Client: How does an antibody grip a mostly helical surface where charged side chains sit among exposed leucines and prolines? My target is a STAS domain-containing protein from Tumebacillus, and my binder is an Fv.

Target sequence: MLQYRLDVDTNRIYGERAEEILSSQHTHSLERLLPLTKPGFTVLIDLSKLNPEHLTLLTDNHPILLDYGVKRCAYLSSDYGTLGVLMKELRKRVAPPVERGYFTRRHDALRFLIEEKVEYAQ

Starting Fv: VH: EVKLEESGGGLVQPGGSMKLSCVASRFPLKSRAMNWVRQSPEKGLEWVAQIETKSLGYATHYAESVKGRFTISRDDSKSSVYLQMNNLRAEDTGIYYCTGNPFVNWGQGTLVTVSA VL: DIVMTQAAPSVPVTPGESVSISCRSSKSLKHSNGLNFLYWFLQRPGQSPQLLIYRASYRASGVPDRFSGSGSGTAFTLRISRVEAEDVGVYYCMQNYETPYTFGAGTKLELK

Predicted complex (target, then binder):
């Protein structure tokens, strides 16, 4: 099961696998955190301990992120196989306004989330 | 196409019972708190009930006017939400909508008429 | 329960004009994080409600930029610039700060 937290200063949700019983805390629920975000929020999901069969949780949650105005999603795992499976599953869901990145290092994922996209006619 | 589709409305006598269904297609219902909202000429839009997700223990919330008479439930495996309505009154007459947080997607509504 | 008040039951408008619709709440809708839990909906004739504005000031996806929301605490305004014929309908405010969620009585936008 994924555990979530919101950093209000960066307007960013962090998700990671919870291996312990932490469900008594209200801040771990995506449903409780999304209303507290501002449009243009970013998401970092750490998949390092996630079983591949749990990746459907991420694809099922992707549409709600769009409804709340997510800008960028970064997915982090040391396992390239896991990233490949997730990328394949998320491509089946059309989400053109959301930029997605897949990373093996946390630093690279964070740089992607804060980087301003430069467009030609801007 | 994302779609929420309500059904089960109709004519019922006061004191009667009715069960409404809402079925989602291409909408990941299991990740959303789901609501019933009704509409009548006398009261306008009125929120009726909410059921939260599995991760929040399927907690339920009700408007005071329906508490004890209505029961909201969900079956995530069938992408469905239900409203069991008991001891119906004339003031329960209206169009019943199904909608999921954050209230972007609404069904077309199903009409419930409570009349002798 | 939080009472939502829309003082004007209808507002007549000529196409191309700008209008404002007011909504007041009996309790502050402002969360400690600064967000206001106030929503605006348009219900066109024969249709389900359509979300226009969430958390007082953010446009829902696909909503034209001529719609804007403002306000904080207990007083909120929906502004429609350059009104078009398809903007006809009833505008509702709703709070989801706490259950039971509650709606205003609606403000009907009429051409003429």
């Amino acid at each position: 099961m994924l555990q979530y937290r919101l950093d209000v200063d960066t307007n960013r949700i962090y998700g990671e696998r919870a291996e312990e019983i932490l469900s008594s805390q209200h801040t771990h629920s995506l449903e409780r955190l999304l209303p507290l975000t501002k449009p243009g929020f970013t998401v970092l999901i750490d998949l390092s301990k996630l079983n591949p069969e749990h990746l459907t949780l991420l694809t099922d949650n992707h549409p709600i992120l769009l409804d709340y105005g997510v800008k960028r999603c970064a997915y982090l795992s040391s396992d390239y196989g896991t990233l490949g499976v997730l990328m394949k599953e998320l491509r089946k869901r059309v989400a053109p306004p959301v930029e997605r990145g897949y990373f093996t290092r946390r630093h690279d994922a964070l740089r992607f989330l804060i980087e301003e996209k430069v467009e030609y006619a801007q | 196409e994302v779609k929420l589709e309500e059904s089960g409305g109709g004519l019922v006598q006061p004191g009667g019972s009715m069960k409404l269904s809402c079925v989602a297609s291409r909408f990941p219902l299991k990740s959303r708190a789901m609501n019933w909202v009704r509409q009548s000429p006398e009261k306008g839009l009125e929120w009726v009930a909410q059921i939260e997700t599995k991760s929040l223990g399927y907690a339920t919330h009700y408007a005071e006017s329906v508490k004890g008479r209505f029961t909201i439930s969900r079956d995530d495996s069938k992408s469905s939400v239900y409203l069991q309505m008991n001891n119906l009154r004339a003031e329960d007459t209206g169009i019943y909508y199904c909608t999921g947080n954050p209230f972007v997607n609404w069904g077309q509504g199903t009409l419930v008429t409570v009349s002798a | 329960d939080i009472v939502m008040t829309q003082a004007a039951p209808s507002v007549p408008v000529t196409p191309g004009e700008s209008v404002s619709i007011s909504c007041r709440s009996s309790k502050s809708l402002k969360h400690s994080n600064g967000l206001n839990f106030l929503y605006w909906f348009l219900q066109r004739p024969g249709q389900s409600p359509q979300l226009l504005i969430y958390r007082a000031s953010y446009r829902a996806s696909g909503v034209p930029d001529r719609f804007s929301g403002s306000g904080s605490g207990t007083a909120f305004t929906l502004r429609i610039s350059r009104v078009e014929a398809e903007d006809v309908g009833v505008y509702y405010c709703m709070q989801n700060y706490e259950t039971p969620y509650t709606f205003g009585a609606g403000t009907k936008l009429e051409l003429k």

Consultant: It has to cover the nonpolar patches while finding partners for any charges it screens from water. Here the target presents acidic E31, D60 and D67, basic R32 and K38, and nonpolar surface at P35, L36, P39, P63, I64 and Y68. Numbering is sequential along each chain, with no antibody scheme. All structures, and all verdicts on whether binding rises, falls or holds, come from computation rather than measurement.

Client: The first step is VH N101->R, in CDR-H3. How does it compare with the start, our parent sequence for now?

Consultant: It underperforms in silico. The asparagine has no consistent contact with the target, and the arginine variant cannot be placed reliably, so contacts offer no explanation. The parent sequence stays.

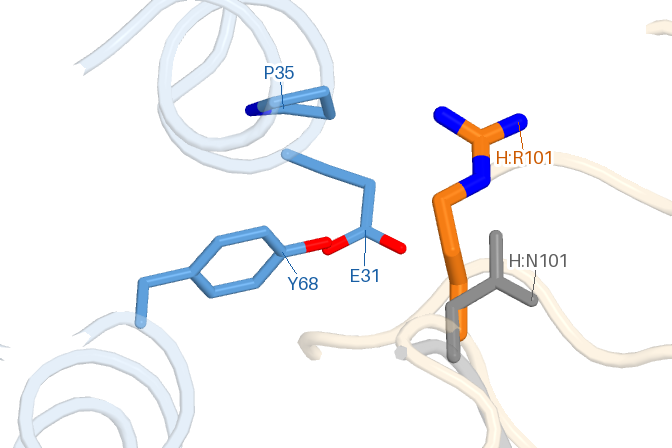
VH N101->R near target E31, P35 and Y68, with the old side chain gray, the new one orange and target residues blue. In every panel, a dashed line is a polar contact in that particular model; the text goes by what most predictions agree on, which may be fewer bonds.

Client: What about VH K30->R, in CDR-H1?

Consultant: That is predicted to boost binding, and it becomes the parent sequence. The lysine lies against target D60 and forms a salt bridge with it. Arginine keeps the bridge, though not the close packing, and VH P28 now rests on D60. Elsewhere, VL R55 loses its hydrogen bond to the backbone of target L34. The broad guanidinium group may suit this carboxylate better than lysine's amine does.

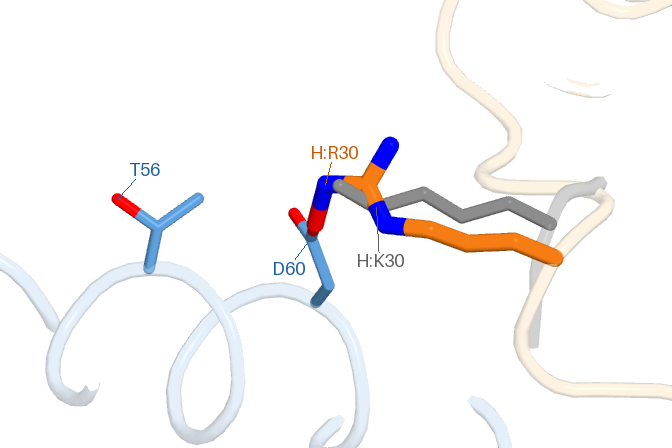
VH K30->R with target T56 and D60.

Client: And VH T53->Y, in CDR-H2?

Consultant: It ranks far worse and is dropped. The threonine hydrogen-bonds to target E31, whereas the tyrosine variant has no dependable binding mode. Both residues carry a hydroxyl, but tyrosine holds it at the far end of a bulky ring, probably overshooting a partner that threonine reaches neatly.

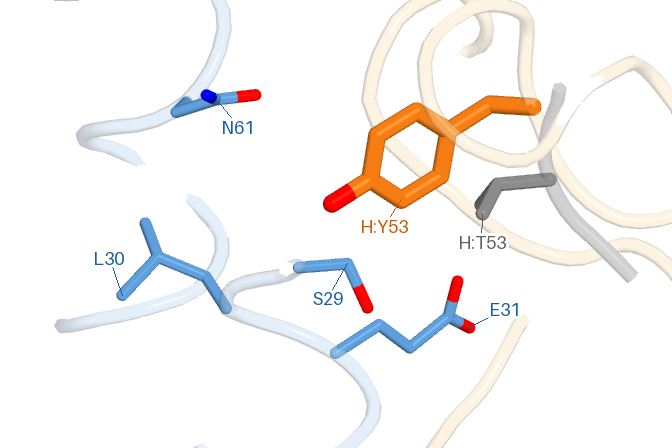
VH T53->Y with target S29, L30, E31 and N61.

Client: How does VH P102->Q fare in CDR-H3?

Consultant: The result is a large predicted loss, so proline stays. Its ring sits against target D67 and Y68, and with glutamine the placement of the Fv becomes uncertain. A long, flexible, polar side chain may be a poor replacement for a compact ring that also restrains the loop.

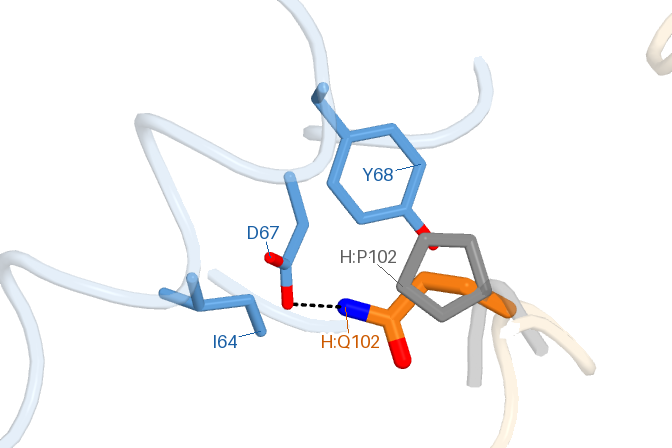
VH P102->Q with target I64, D67 and Y68.

Client: What does VH N101->R do now that the parent sequence carries VH R30?

Consultant: It again ranks worse and is set aside. In this background the asparagine only grazes target I64 and Y68, while arginine forms a salt bridge with target E31. However, VL L35 loses contact with target K38, and VL R55 no longer lies against target P35. Accommodating the arginine may shift the Fv at a cost that the new bridge cannot repay.

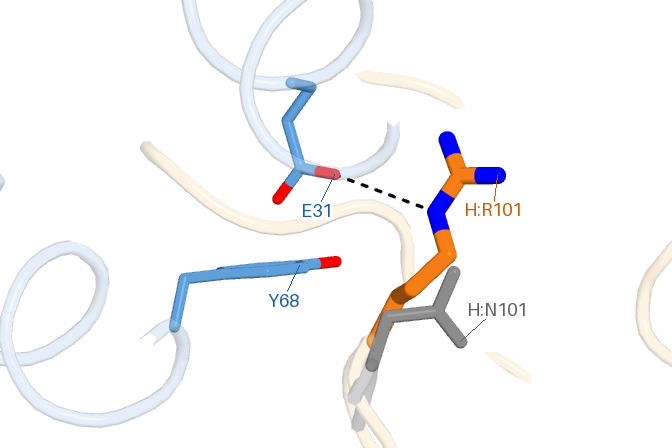
VH N101->R with target E31 and Y68.

Client: Further along CDR-H3, what happens with VH V104->K?

Consultant: Predicted binding is essentially unchanged, and valine is retained. Valine nestles against target D67, and lysine exchanges that contact for a salt bridge to the same residue. The attraction may be offset by the cost of ordering a flexible side chain and stripping water from the charges.

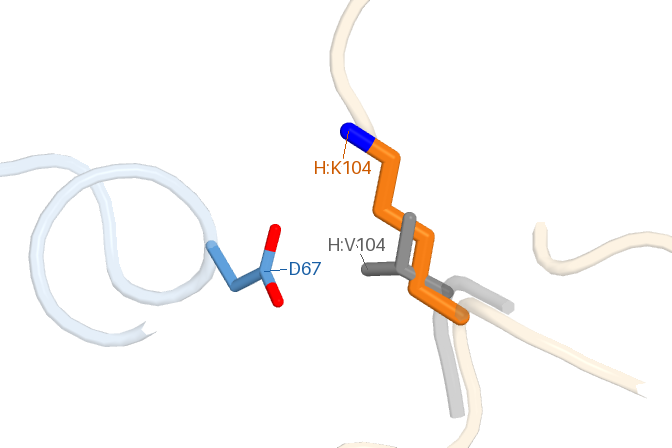
VH V104->K with target D67.

Client: Turning to the VL framework, what about Y54->I?

Consultant: It ranks level with the parent sequence and is not adopted. The tyrosine leans on target P39, while isoleucine gives that up and merely brushes target D67. This particular ring contact seems dispensable, perhaps because VL Y58 also covers P39.

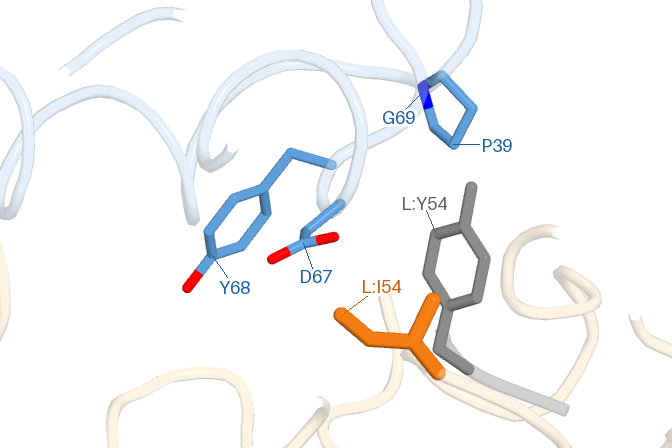
VL Y54->I with target P39, D67, Y68 and G69.

Client: And VL F37->M, in CDR-L1?

Consultant: This substitution is predicted to diminish binding, so phenylalanine remains. Its ring rests on target P35, and the methionine variant yields no trustworthy arrangement of the complex. Aromatic faces pair well with proline rings, and a flexible chain probably cannot supply the same flat surface, however hydrophobic it is.

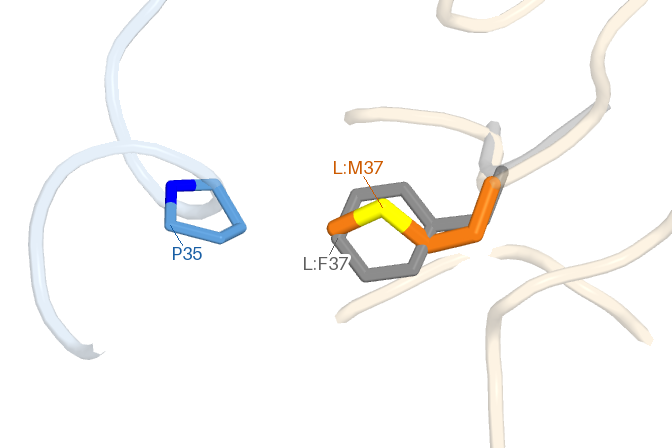
VL F37->M with target P35.

Client: Back in CDR-H1, how does VH A33->Y compare?

Consultant: It underperforms in silico and is not kept. The alanine hydrogen-bonds to target E31 through its backbone. Tyrosine instead lies against E31 and hydrogen-bonds to target R32, while VL R55 loses its packing with target P35. The new contacts may not make up for the lost backbone bond and the room the ring needs.

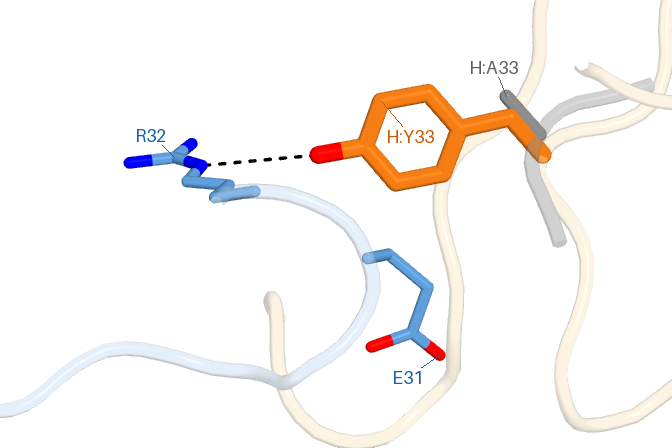
VH A33->Y with target E31 and R32.

Client: What is the outcome for VH P102->E?

Consultant: It ranks far below the parent sequence, which stands. The proline's contacts with target D67 and Y68 give way to a complex too uncertain to interpret. A carboxylate beside D67 could be repelled, but neutral glutamine also fares very poorly, so charge is unlikely to be the whole reason.

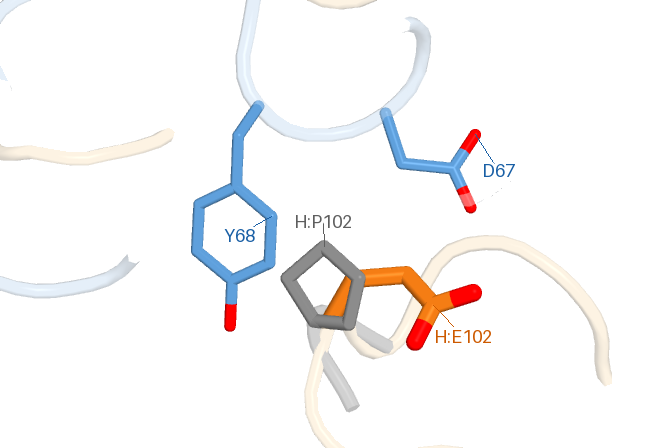
VH P102->E, laid onto the parent sequence's pose, with target D67 and Y68.

Client: And VL Y58->K, in CDR-L2?

Consultant: A large predicted loss rules it out. The tyrosine covers target P39, and the lysine variant has no well-defined position on the target. Proline offers a positive charge nothing to pair with, so the aromatic face likely matters. Of the tyrosines touching P39, this one looks the more important, though the replacements differ too much for a clean comparison.

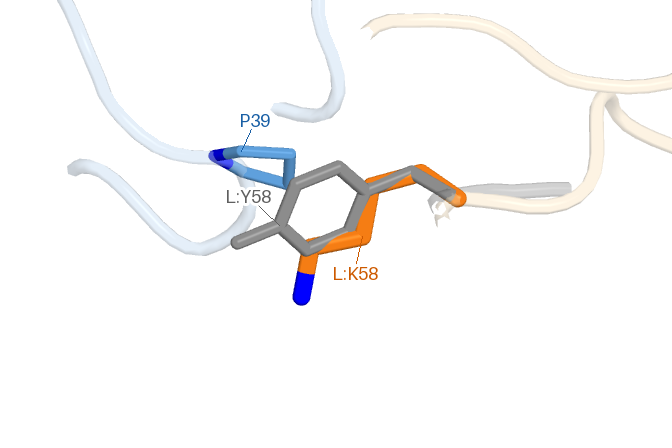
VL Y58->K, laid onto the parent sequence's pose, with target P39.

Client: What does VH N101->Q do?

Consultant: It makes no real difference in silico, so asparagine stays. Both amides only skim target I64 and Y68, suggesting that the position tolerates a modest neutral side chain. VL R55 loses its packing with target P35 here too, so that loss alone probably does not explain the poorer showing of VH R101 or VH Y33.

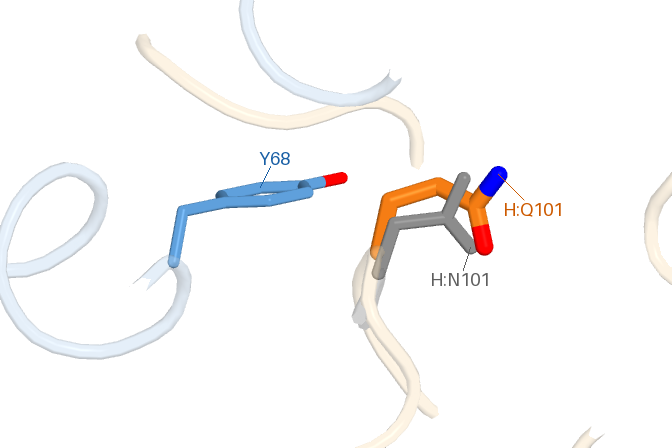
VH N101->Q with target Y68.

Client: How about VH P102->A?

Consultant: It is predicted to diminish binding, though less than glutamine or glutamate, and is discarded. Alanine preserves the contacts with target D67 and Y68. VL R55 regains its hydrogen bond to the backbone of target L34 but stops resting on P35. A methyl group seems to fill part of proline's role, without the ring's full surface or rigidity.

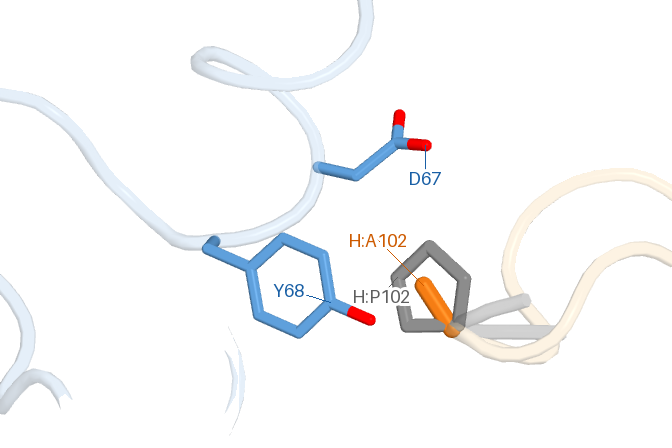
VH P102->A with target D67 and Y68.

Client: What about VH R32->Y, in CDR-H1?

Consultant: It outperforms the parent sequence by a wide margin in silico and takes its place. The arginine lies against target I64 and forms a salt bridge with target D67. Tyrosine still contacts I64, and it hydrogen-bonds to both the I64 backbone and D67. Alongside it, VH S31 gains hydrogen bonds to target N61 and the backbone of target D60. VH E52 comes against target E31, while VH A33 loses its backbone bond to that residue. The ring plausibly suits a spot that is part greasy and part polar, letting the loop seat more closely on the helix.

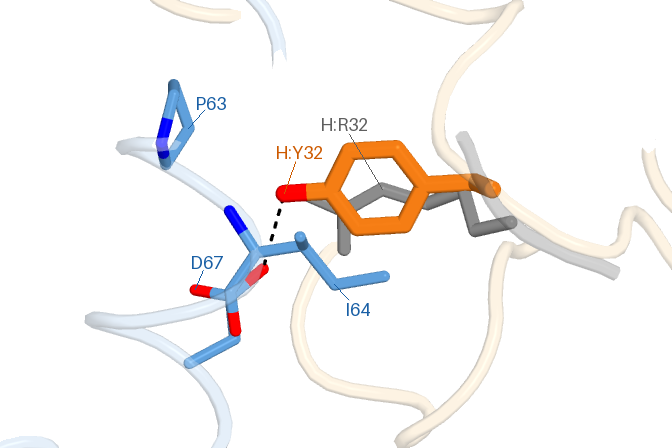
VH R32->Y with target P63, I64 and D67.

Client: And VH P102->G, in this new parent sequence?

Consultant: It ranks far worse and is not carried forward. Proline sits on target D67 and Y68, but no convincing complex emerges with glycine. Having no side chain, glycine removes that surface and frees the backbone. Taken with the other substitutions here, this suggests a need for compact nonpolar bulk and a restrained loop.

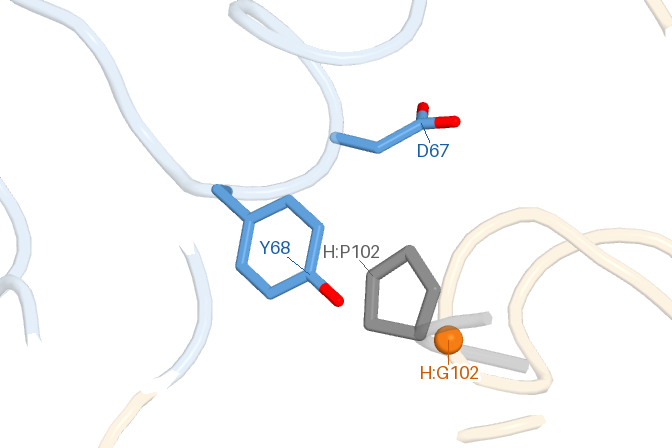
VH P102->G, laid onto the parent sequence's pose, with target D67 and Y68.

Client: Which design comes out best overall?

Consultant: The one carrying VH K30->R and VH R32->Y. It ranks far better than the start, and its interface is predicted with confidence, although whether it really binds is unknown.

Final Fv: VH: EVKLEESGGGLVQPGGSMKLSCVASRFPLRSYAMNWVRQSPEKGLEWVAQIETKSLGYATHYAESVKGRFTISRDDSKSSVYLQMNNLRAEDTGIYYCTGNPFVNWGQGTLVTVSA VL: DIVMTQAAPSVPVTPGESVSISCRSSKSLKHSNGLNFLYWFLQRPGQSPQLLIYRASYRASGVPDRFSGSGSGTAFTLRISRVEAEDVGVYYCMQNYETPYTFGAGTKLELK

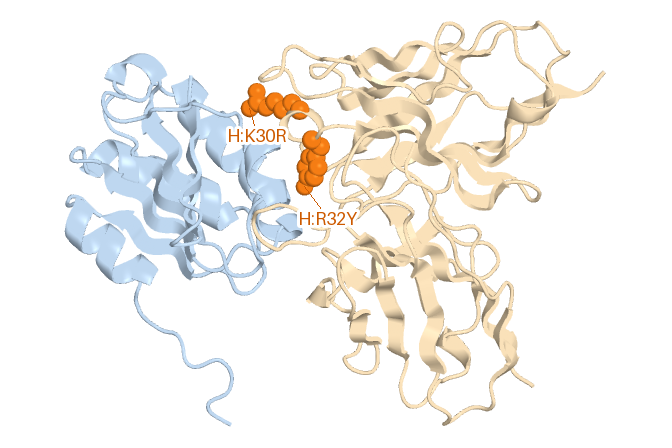
The whole final complex, with the target pale blue, the binder pale orange and the side chains that differ from the start as orange spheres.

Client: So what does this target want from a binder?

Consultant: In CDR-H1, the predictions favor arginine at VH 30, which pairs with target D60 and also touches L57, and tyrosine at VH 32, which covers target I64 and hydrogen-bonds to D67. Near target E31 they favor small residues, alanine at VH 33 and the hydrogen-bonding threonine at VH 53. In CDR-H3 they favor proline at VH 102, against target D67 and Y68. On the other chain they favor aromatic rings over the target's prolines, VL F37 on P35 and VL Y58 on P39.

There is some predicted latitude for glutamine at VH 101, lysine at VH 104 and isoleucine at VL 54. The predictions argue against tyrosine at VH 33 or 53, arginine at VH 101, and giving up VH P102, VL F37 or VL Y58. Nor do they reward adding a salt bridge for its own sake, since shape and well-placed hydrogen bonds appear to count for more on this acid-studded surface.